Engineer: Which surface does this minibinder cover? The target is a bacterial STAS/SEC14 domain-containing protein.

Target sequence: MIEIIANQPDNILAFTAHGQVTGEDYESVLIPAVEAKLKEHRKIRLLYHLDNDFSGFDAKALWDDTKVGFQHLTAWAKIAVVSNNKWILGATKFFGFIWPCPVKVFDNNHLLEANEWLKA

Starting binder sequence: SLSPETLRRLQAIVDRAEDRAVAHYERNGGRLTLAVRKEILEIAAEAWRALLDESGGNIAVVIRLMYLLLPRLKRRI

Modelled complex:
Amino acid sequence: MIEIIANQPDNILAFTAHGQVTGEDYESVLIPAVEAKLKEHRKIRLLYHLDNDFSGFDAKALWDDTKVGFQHLTAWAKIAVVSNNKWILGATKFFGFIWPCPVKVFDNNHLLEANEWLKA
Amino acid sequence: SLSPETLRRLQAIVDRAEDRAVAHYERNGGRLTLAVRKEILEIAAEAWRALLDESGGNIAVVIRLMYLLLPRLKRRI
């Protein structure tokens, strides 16, 4: 399940993931929200929080995540990933090495710090 | 629950993706330009899909194998 985090500056889009994240979560929540923001902003900043009850992605969700990132490769100004899952943090460090915008990882104790970093 | 043969095929997918990424980087003068970054990301996405197909959709195995790729690739690019 994906929820949008409210009360963000207009150029920041923030999500929290709970339990299993599915292709439906991407197609019904995340992708429309990203596309709506990009209609109003040339570049946006992303907060992606995988909460403590996050249990994984299904295969379709992982593919949809990759497609969204590639379709808008130059539209990302900053990306913060917040998770306690070491495999997610490691994968995100790989993206940060190659990705053309700043990508930073935080553990769940630093969600507010991640949000402040995105606002800077 | 994966056979030794399946694990070997999964590792070969990772090895090929690494070699393709490094070869592309080297052909472009050892520079991580936007175009080179895009191609490396596309190579990674193709590997991701191949790993999902070969592992029978085992997300944990796919993530682990891509995580092994990171330090190897960073040493070579």

Analyst: It covers a largely hydrophobic surface, including the target's helical residues L62, W63, F70, L73, W87, F94, F97 and I98 and loop residues W99 and P100. The binder meets it mainly with helices 2 and 3. All structures and outcomes here are computer predictions, not laboratory measurements. Each variant is compared with the parent, the best design so far.

Engineer: Binder I77, in a loop, rests against target F97. What does I to Y at position 77 do?

Analyst: The variant is expected to be a weaker binder. Its placement on the target is uncertain, so contacts cannot explain the result.

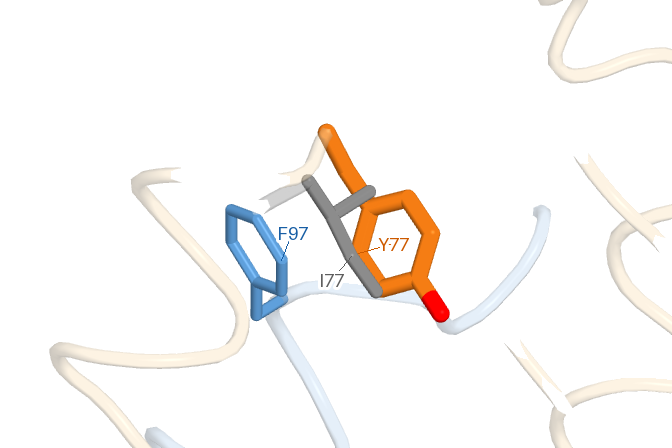
I to Y at position 77 near target F97, with the old side chain gray, the new one orange and target residues blue. These views use one predicted model apiece and draw its polar contacts as dashes; some don't hold up in repeat predictions, and the text doesn't count them.

Engineer: And Y to L at position 67? This helix 3 tyrosine touches target W87 and G90.

Analyst: That is predicted to be harmless, with no gain, so the parent stays. Leucine keeps G90 but loses W87. Other contacts shift too, and new ones from binder M66 and L69 to target F94 may compensate.

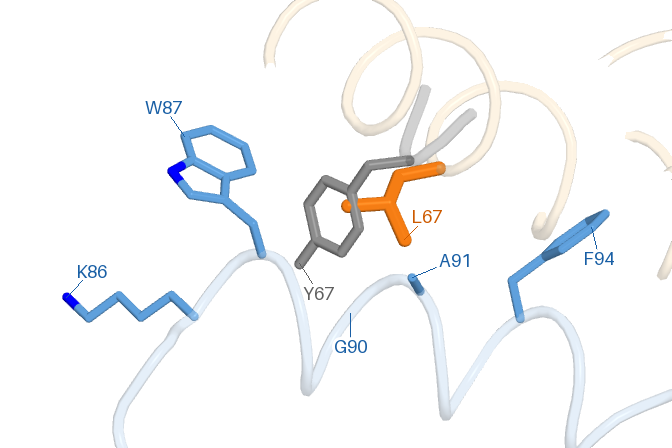
Y to L at position 67, with target W87, G90 and F94.

Engineer: Binder R37, on helix 2, hydrogen-bonds to the backbone of target F97, I98 and W99 and lies against I98 and P100. What about R to M at position 37?

Analyst: The mutation is predicted to be harmful. No reliable bound arrangement emerges, but methionine's side chain cannot donate hydrogen bonds, which is a plausible cause.

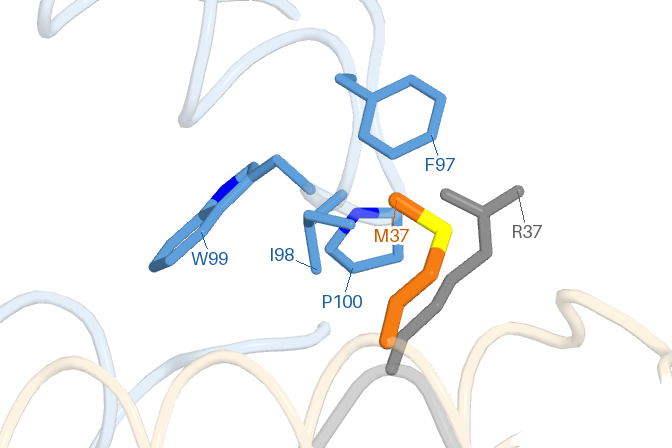
R to M at position 37, overlaid on the parent's pose, with target F97 through P100.

Engineer: What if those backbone groups meet an aromatic ring, with R to W at position 37?

Analyst: A weaker binder is expected, and its position is unclear. Tryptophan has a donor, but its rigid ring probably cannot reproduce arginine's spread of hydrogen bonds.

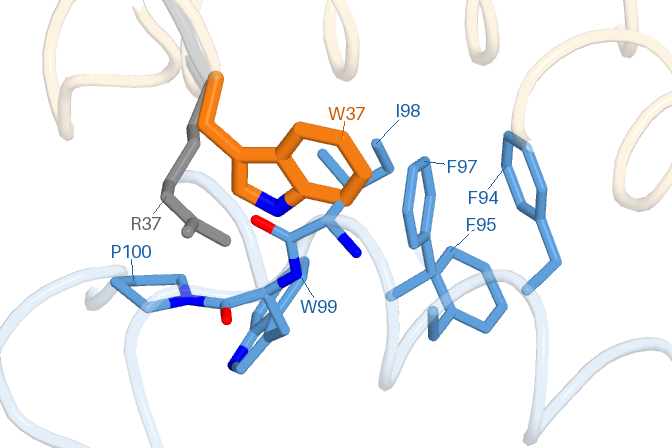
R to W at position 37, overlaid on the parent's pose, with target F94, F95 and F97 through P100.

Engineer: And R to V at position 37, replacing the same arginine?

Analyst: This too is predicted to be harmful, with no dependable geometry. Valine is short and nonpolar, so it presumably leaves the target backbone without a partner.

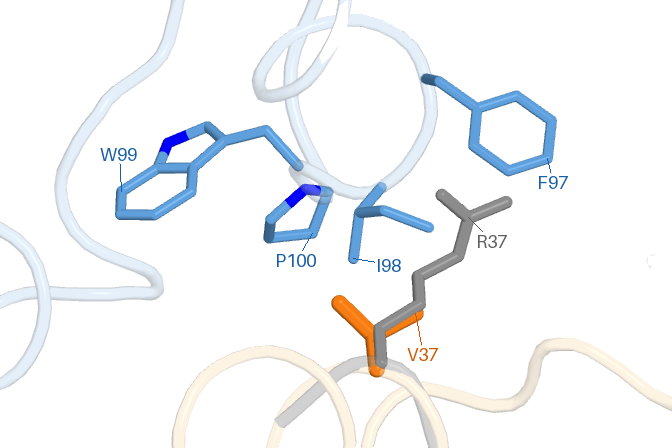
R to V at position 37, overlaid on the parent's pose, with target F97 through P100.

Engineer: On helix 3, binder I63 contacts target W87. How does I to V at position 63 fare?

Analyst: It is predicted to be harmless, and the parent is unchanged. Valine still reaches W87, suggesting that isoleucine's extra carbon adds little here.

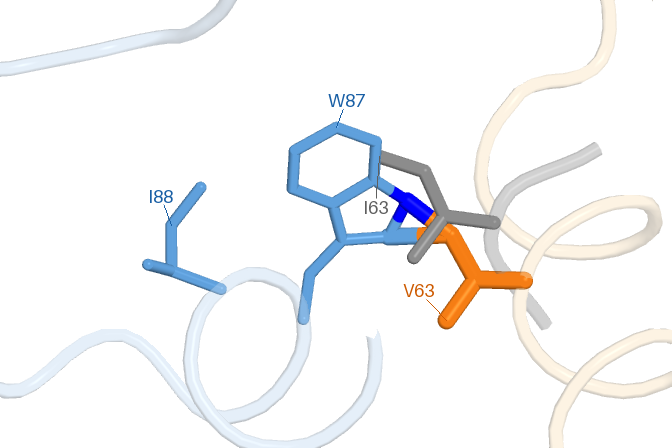
I to V at position 63, with target W87 and I88.

Engineer: Back at the arginine that bonds to the target backbone, what about R to L at position 37?

Analyst: The variant is expected to be a weaker binder and cannot be placed reliably. As with the other replacements, hydrophobic bulk seems no substitute for arginine's polar tip.

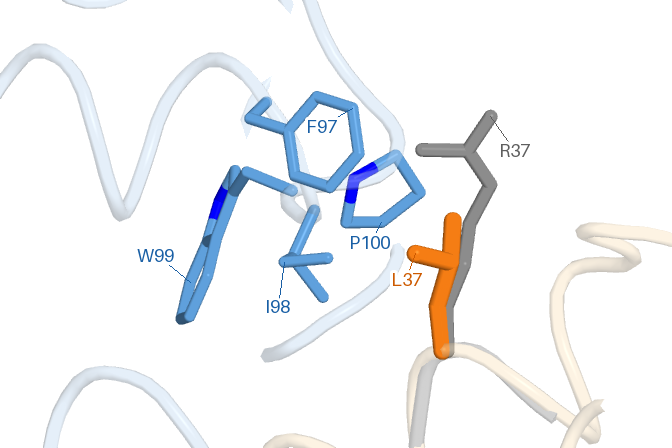
R to L at position 37, overlaid on the parent's pose, with target F97 through P100.

Engineer: Binder R49, on helix 2, leans on target W63. What comes of R to F at position 49?

Analyst: It is predicted to be neutral, so arginine stays. Phenylalanine touches target W63 and T66, and helix 3 gains contacts with target F94 and F97. Losses elsewhere, including binder W48 against target L62, may cancel any benefit.

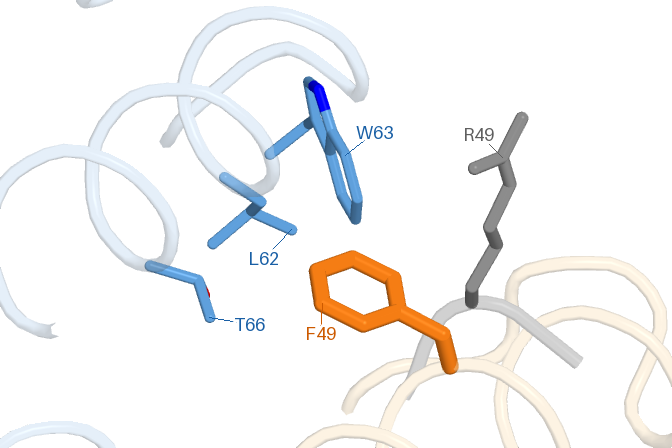
R to F at position 49, with target L62, W63 and T66.

Engineer: Binder L70, on helix 3, sits against target F94. What about L to G at position 70?

Analyst: This variant is expected to be a stronger binder and becomes the parent. Glycine only grazes F94. Since glycine usually destabilizes helices, the gain suggests that leucine crowds this spot.

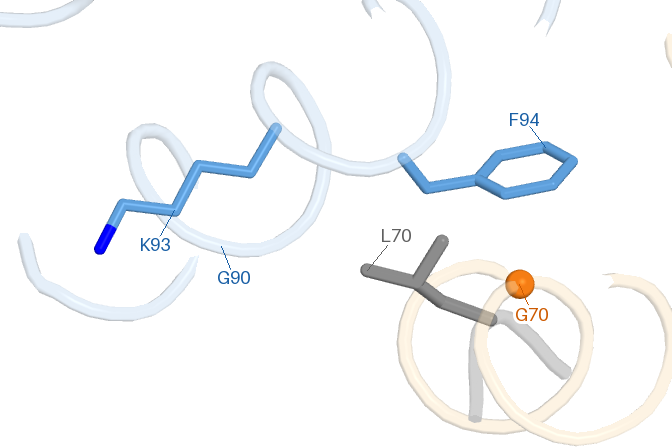
L to G at position 70, with target G90, K93 and F94.

Engineer: And K to R at position 38? That helix 2 lysine touches target L73.

Analyst: The swap is predicted to be harmless but is not kept. Arginine retains L73 and adds a hydrogen bond to the backbone of target F70, which may merely replace one to water.

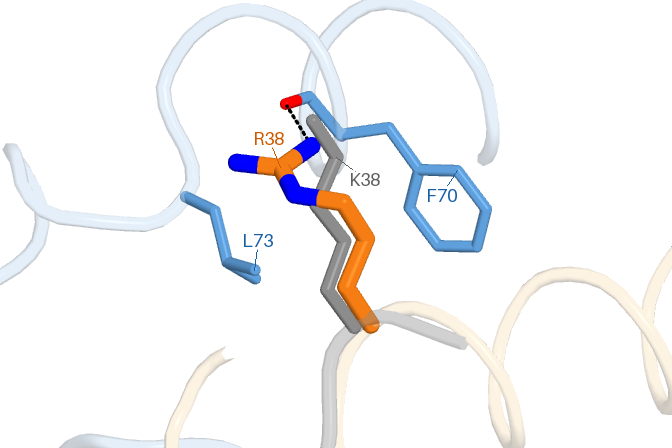
K to R at position 38, with target F70 and L73.

Engineer: Binder P71, in helix 3, has no consistent target contact. What does P to R at position 71 do?

Analyst: A much stronger binder is expected, and the mutation carries forward. Binder R71 and Y67 both now lie against target F94. Proline lacks the backbone hydrogen a helix needs, so the gain may reflect a more regular helix, the new packing, or both.

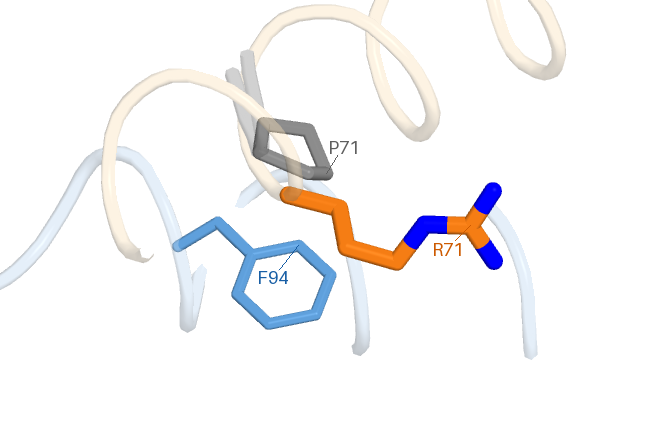
P to R at position 71, with target F94.

Engineer: In this parent, I59 on helix 3 only brushes target F57 and L62. How about I to A at position 59?

Analyst: That is predicted to be helpful and joins the parent. Alanine nestles against both residues, while binder W48 gains target T66 and binder L52 gains target L62 and W63. Binder R37 loses target P100, but the smaller side chain probably lets the helices settle closer overall.

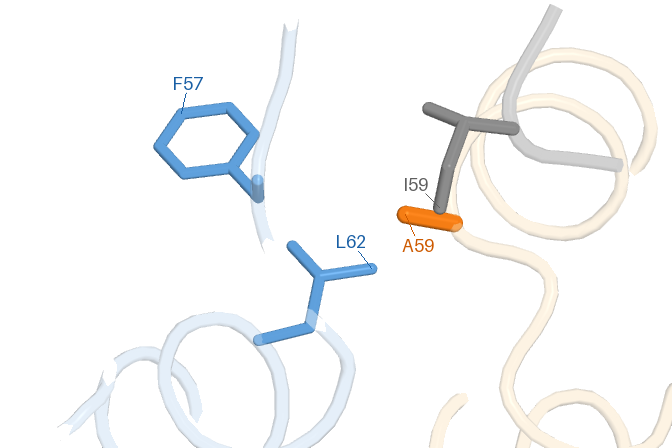
I to A at position 59, with target F57 and L62.

Engineer: Binder R64, on helix 3, now contacts target W87. What follows from R to S at position 64?

Analyst: The mutation is predicted to be harmful. Serine hardly reaches W87, and a new hydrogen bond from binder R49 to target T66 apparently cannot compensate. The ring likely favors a long, positively charged neighbor.

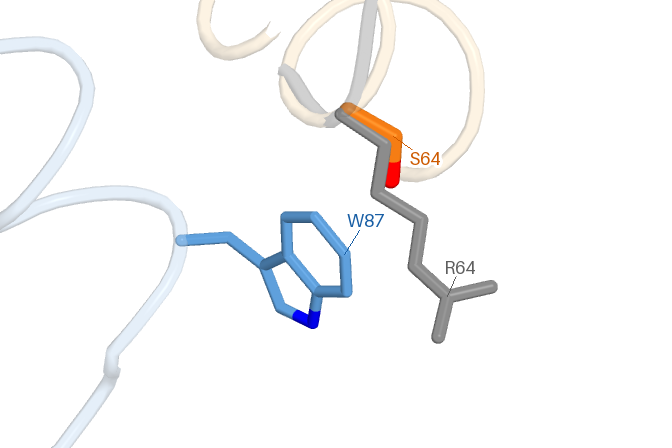
R to S at position 64, with target W87.

Engineer: What about K to H at position 38, where the lysine meets target L73?

Analyst: It is predicted to be neutral, and lysine stays. Histidine also touches L73, a contact that seems to accept several shapes.

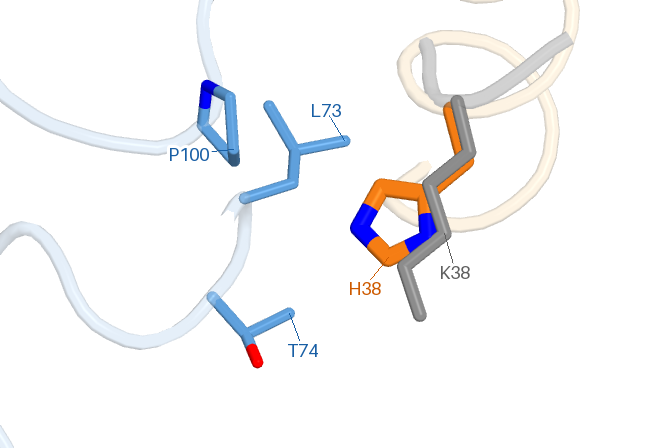
K to H at position 38, with target L73, T74 and P100.

Engineer: And R to I at position 49, replacing the arginine against target W63?

Analyst: Here a weaker binder is expected. Isoleucine keeps W63, but binder L41, W48 and L52 lose target L73, T66 and W63, respectively. Unlike arginine or phenylalanine, isoleucine branches next to the backbone, which may shift helix 2.

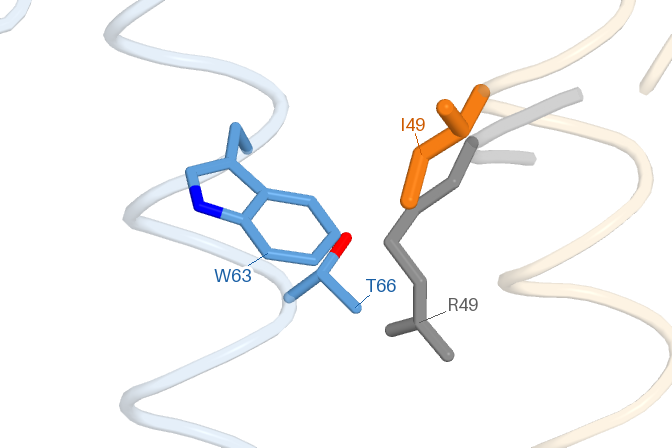
R to I at position 49, with target W63 and T66.

Engineer: Binder G70 lightly touches target F94 and F95. What does G to W at position 70 do?

Analyst: It is predicted to be very harmful. Tryptophan contacts target F94, F95 and I98, yet binder A44, W48 and L52 lose target F95, T66 and W63, respectively. Despite some gains elsewhere, the ring probably props the surfaces apart, consistent with glycine outperforming leucine.

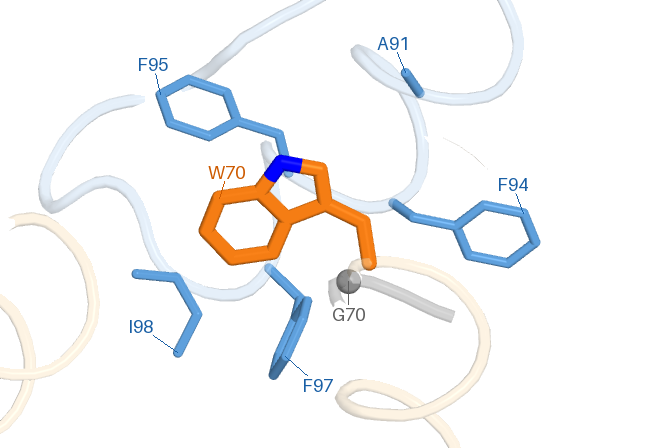
G to W at position 70, with target F94, F95 and I98.

Engineer: Binder I63 now sits among target F57, W87 and I88. What about I to M at position 63?

Analyst: The variant is expected to be a weaker binder. Methionine keeps only I88, and helix 2's contacts rearrange. Given the tolerance for valine in an earlier parent, this site seems to prefer a compact, branched side chain.

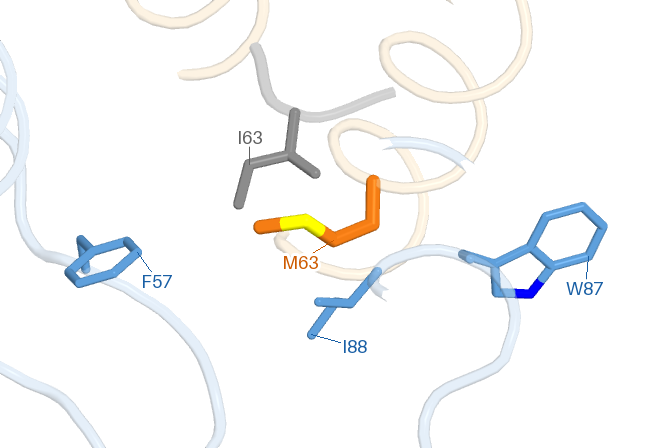
I to M at position 63, with target F57, W87 and I88.

Engineer: Binder W48, on helix 2, contacts target L62 and T66. How does W to V at position 48 fare?

Analyst: The mutation is predicted to be helpful and is kept. Valine holds both contacts. Binder R37 regains target P100 and binder I63 reaches target L62, while binder L52 and Y67 lose target L62 and A91, respectively. Less bulk may improve the fit, though these mixed shifts do not settle the reason.

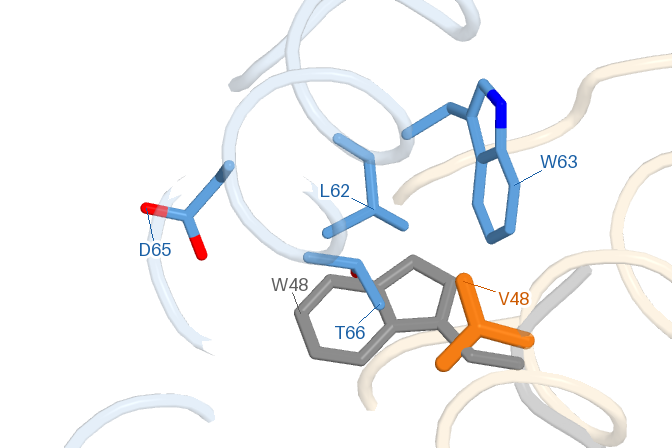
W to V at position 48, with target L62, W63 and T66.

Engineer: Binder L41, also on helix 2, touches target F70, L73, I98 and W99. What about L to I at position 41?

Analyst: That is predicted to be harmless, and leucine stays. Isoleucine loses F70 but keeps the rest, which appears sufficient.

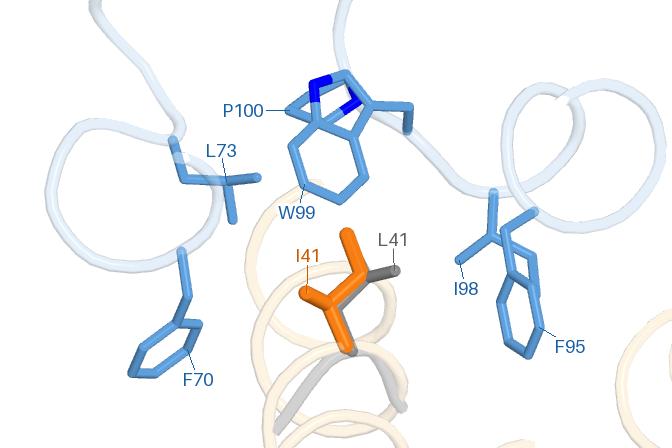
L to I at position 41, with target F70, L73, I98 and W99.

Engineer: Which design ranks best overall?

Analyst: The one combining W to V at position 48, I to A at position 59, L to G at position 70 and P to R at position 71. It is expected to be a much stronger binder than the start, and its interface is predicted with confidence.

Its sequence: SLSPETLRRLQAIVDRAEDRAVAHYERNGGRLTLAVRKEILEIAAEAVRALLDESGGNAAVVIRLMYLLGRRLKRRI

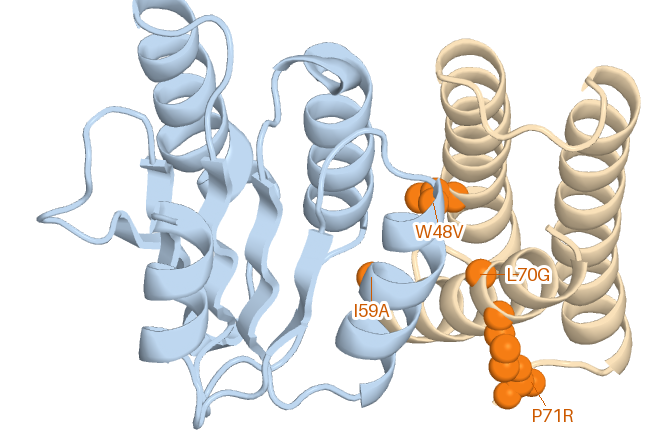
The whole final complex, with the target pale blue, the binder pale orange and side chains that differ from the start as orange spheres.

Engineer: So what does this target want from a binder?

Analyst: The predictions favor arginine at binder position 37, hydrogen-bonding to the backbone of target F97, I98 and W99, with leucine or isoleucine at 41 covering the adjacent hydrophobic patch. Around target W87, they favor a compact, branched residue at binder position 63 and arginine over serine at 64. Beside target F94, arginine at binder position 71 does far better than proline, and beside target F97, isoleucine at 77 does better than tyrosine.

They also favor small side chains in the binder: valine at 48, alanine at 59 and glycine at 70. Positions 38 and 67 tolerate the substitutions tried. The changes to avoid are replacing R37, putting isoleucine at 49 or methionine at 63, and especially adding bulk at 70, where extra contacts come with much weaker predicted binding.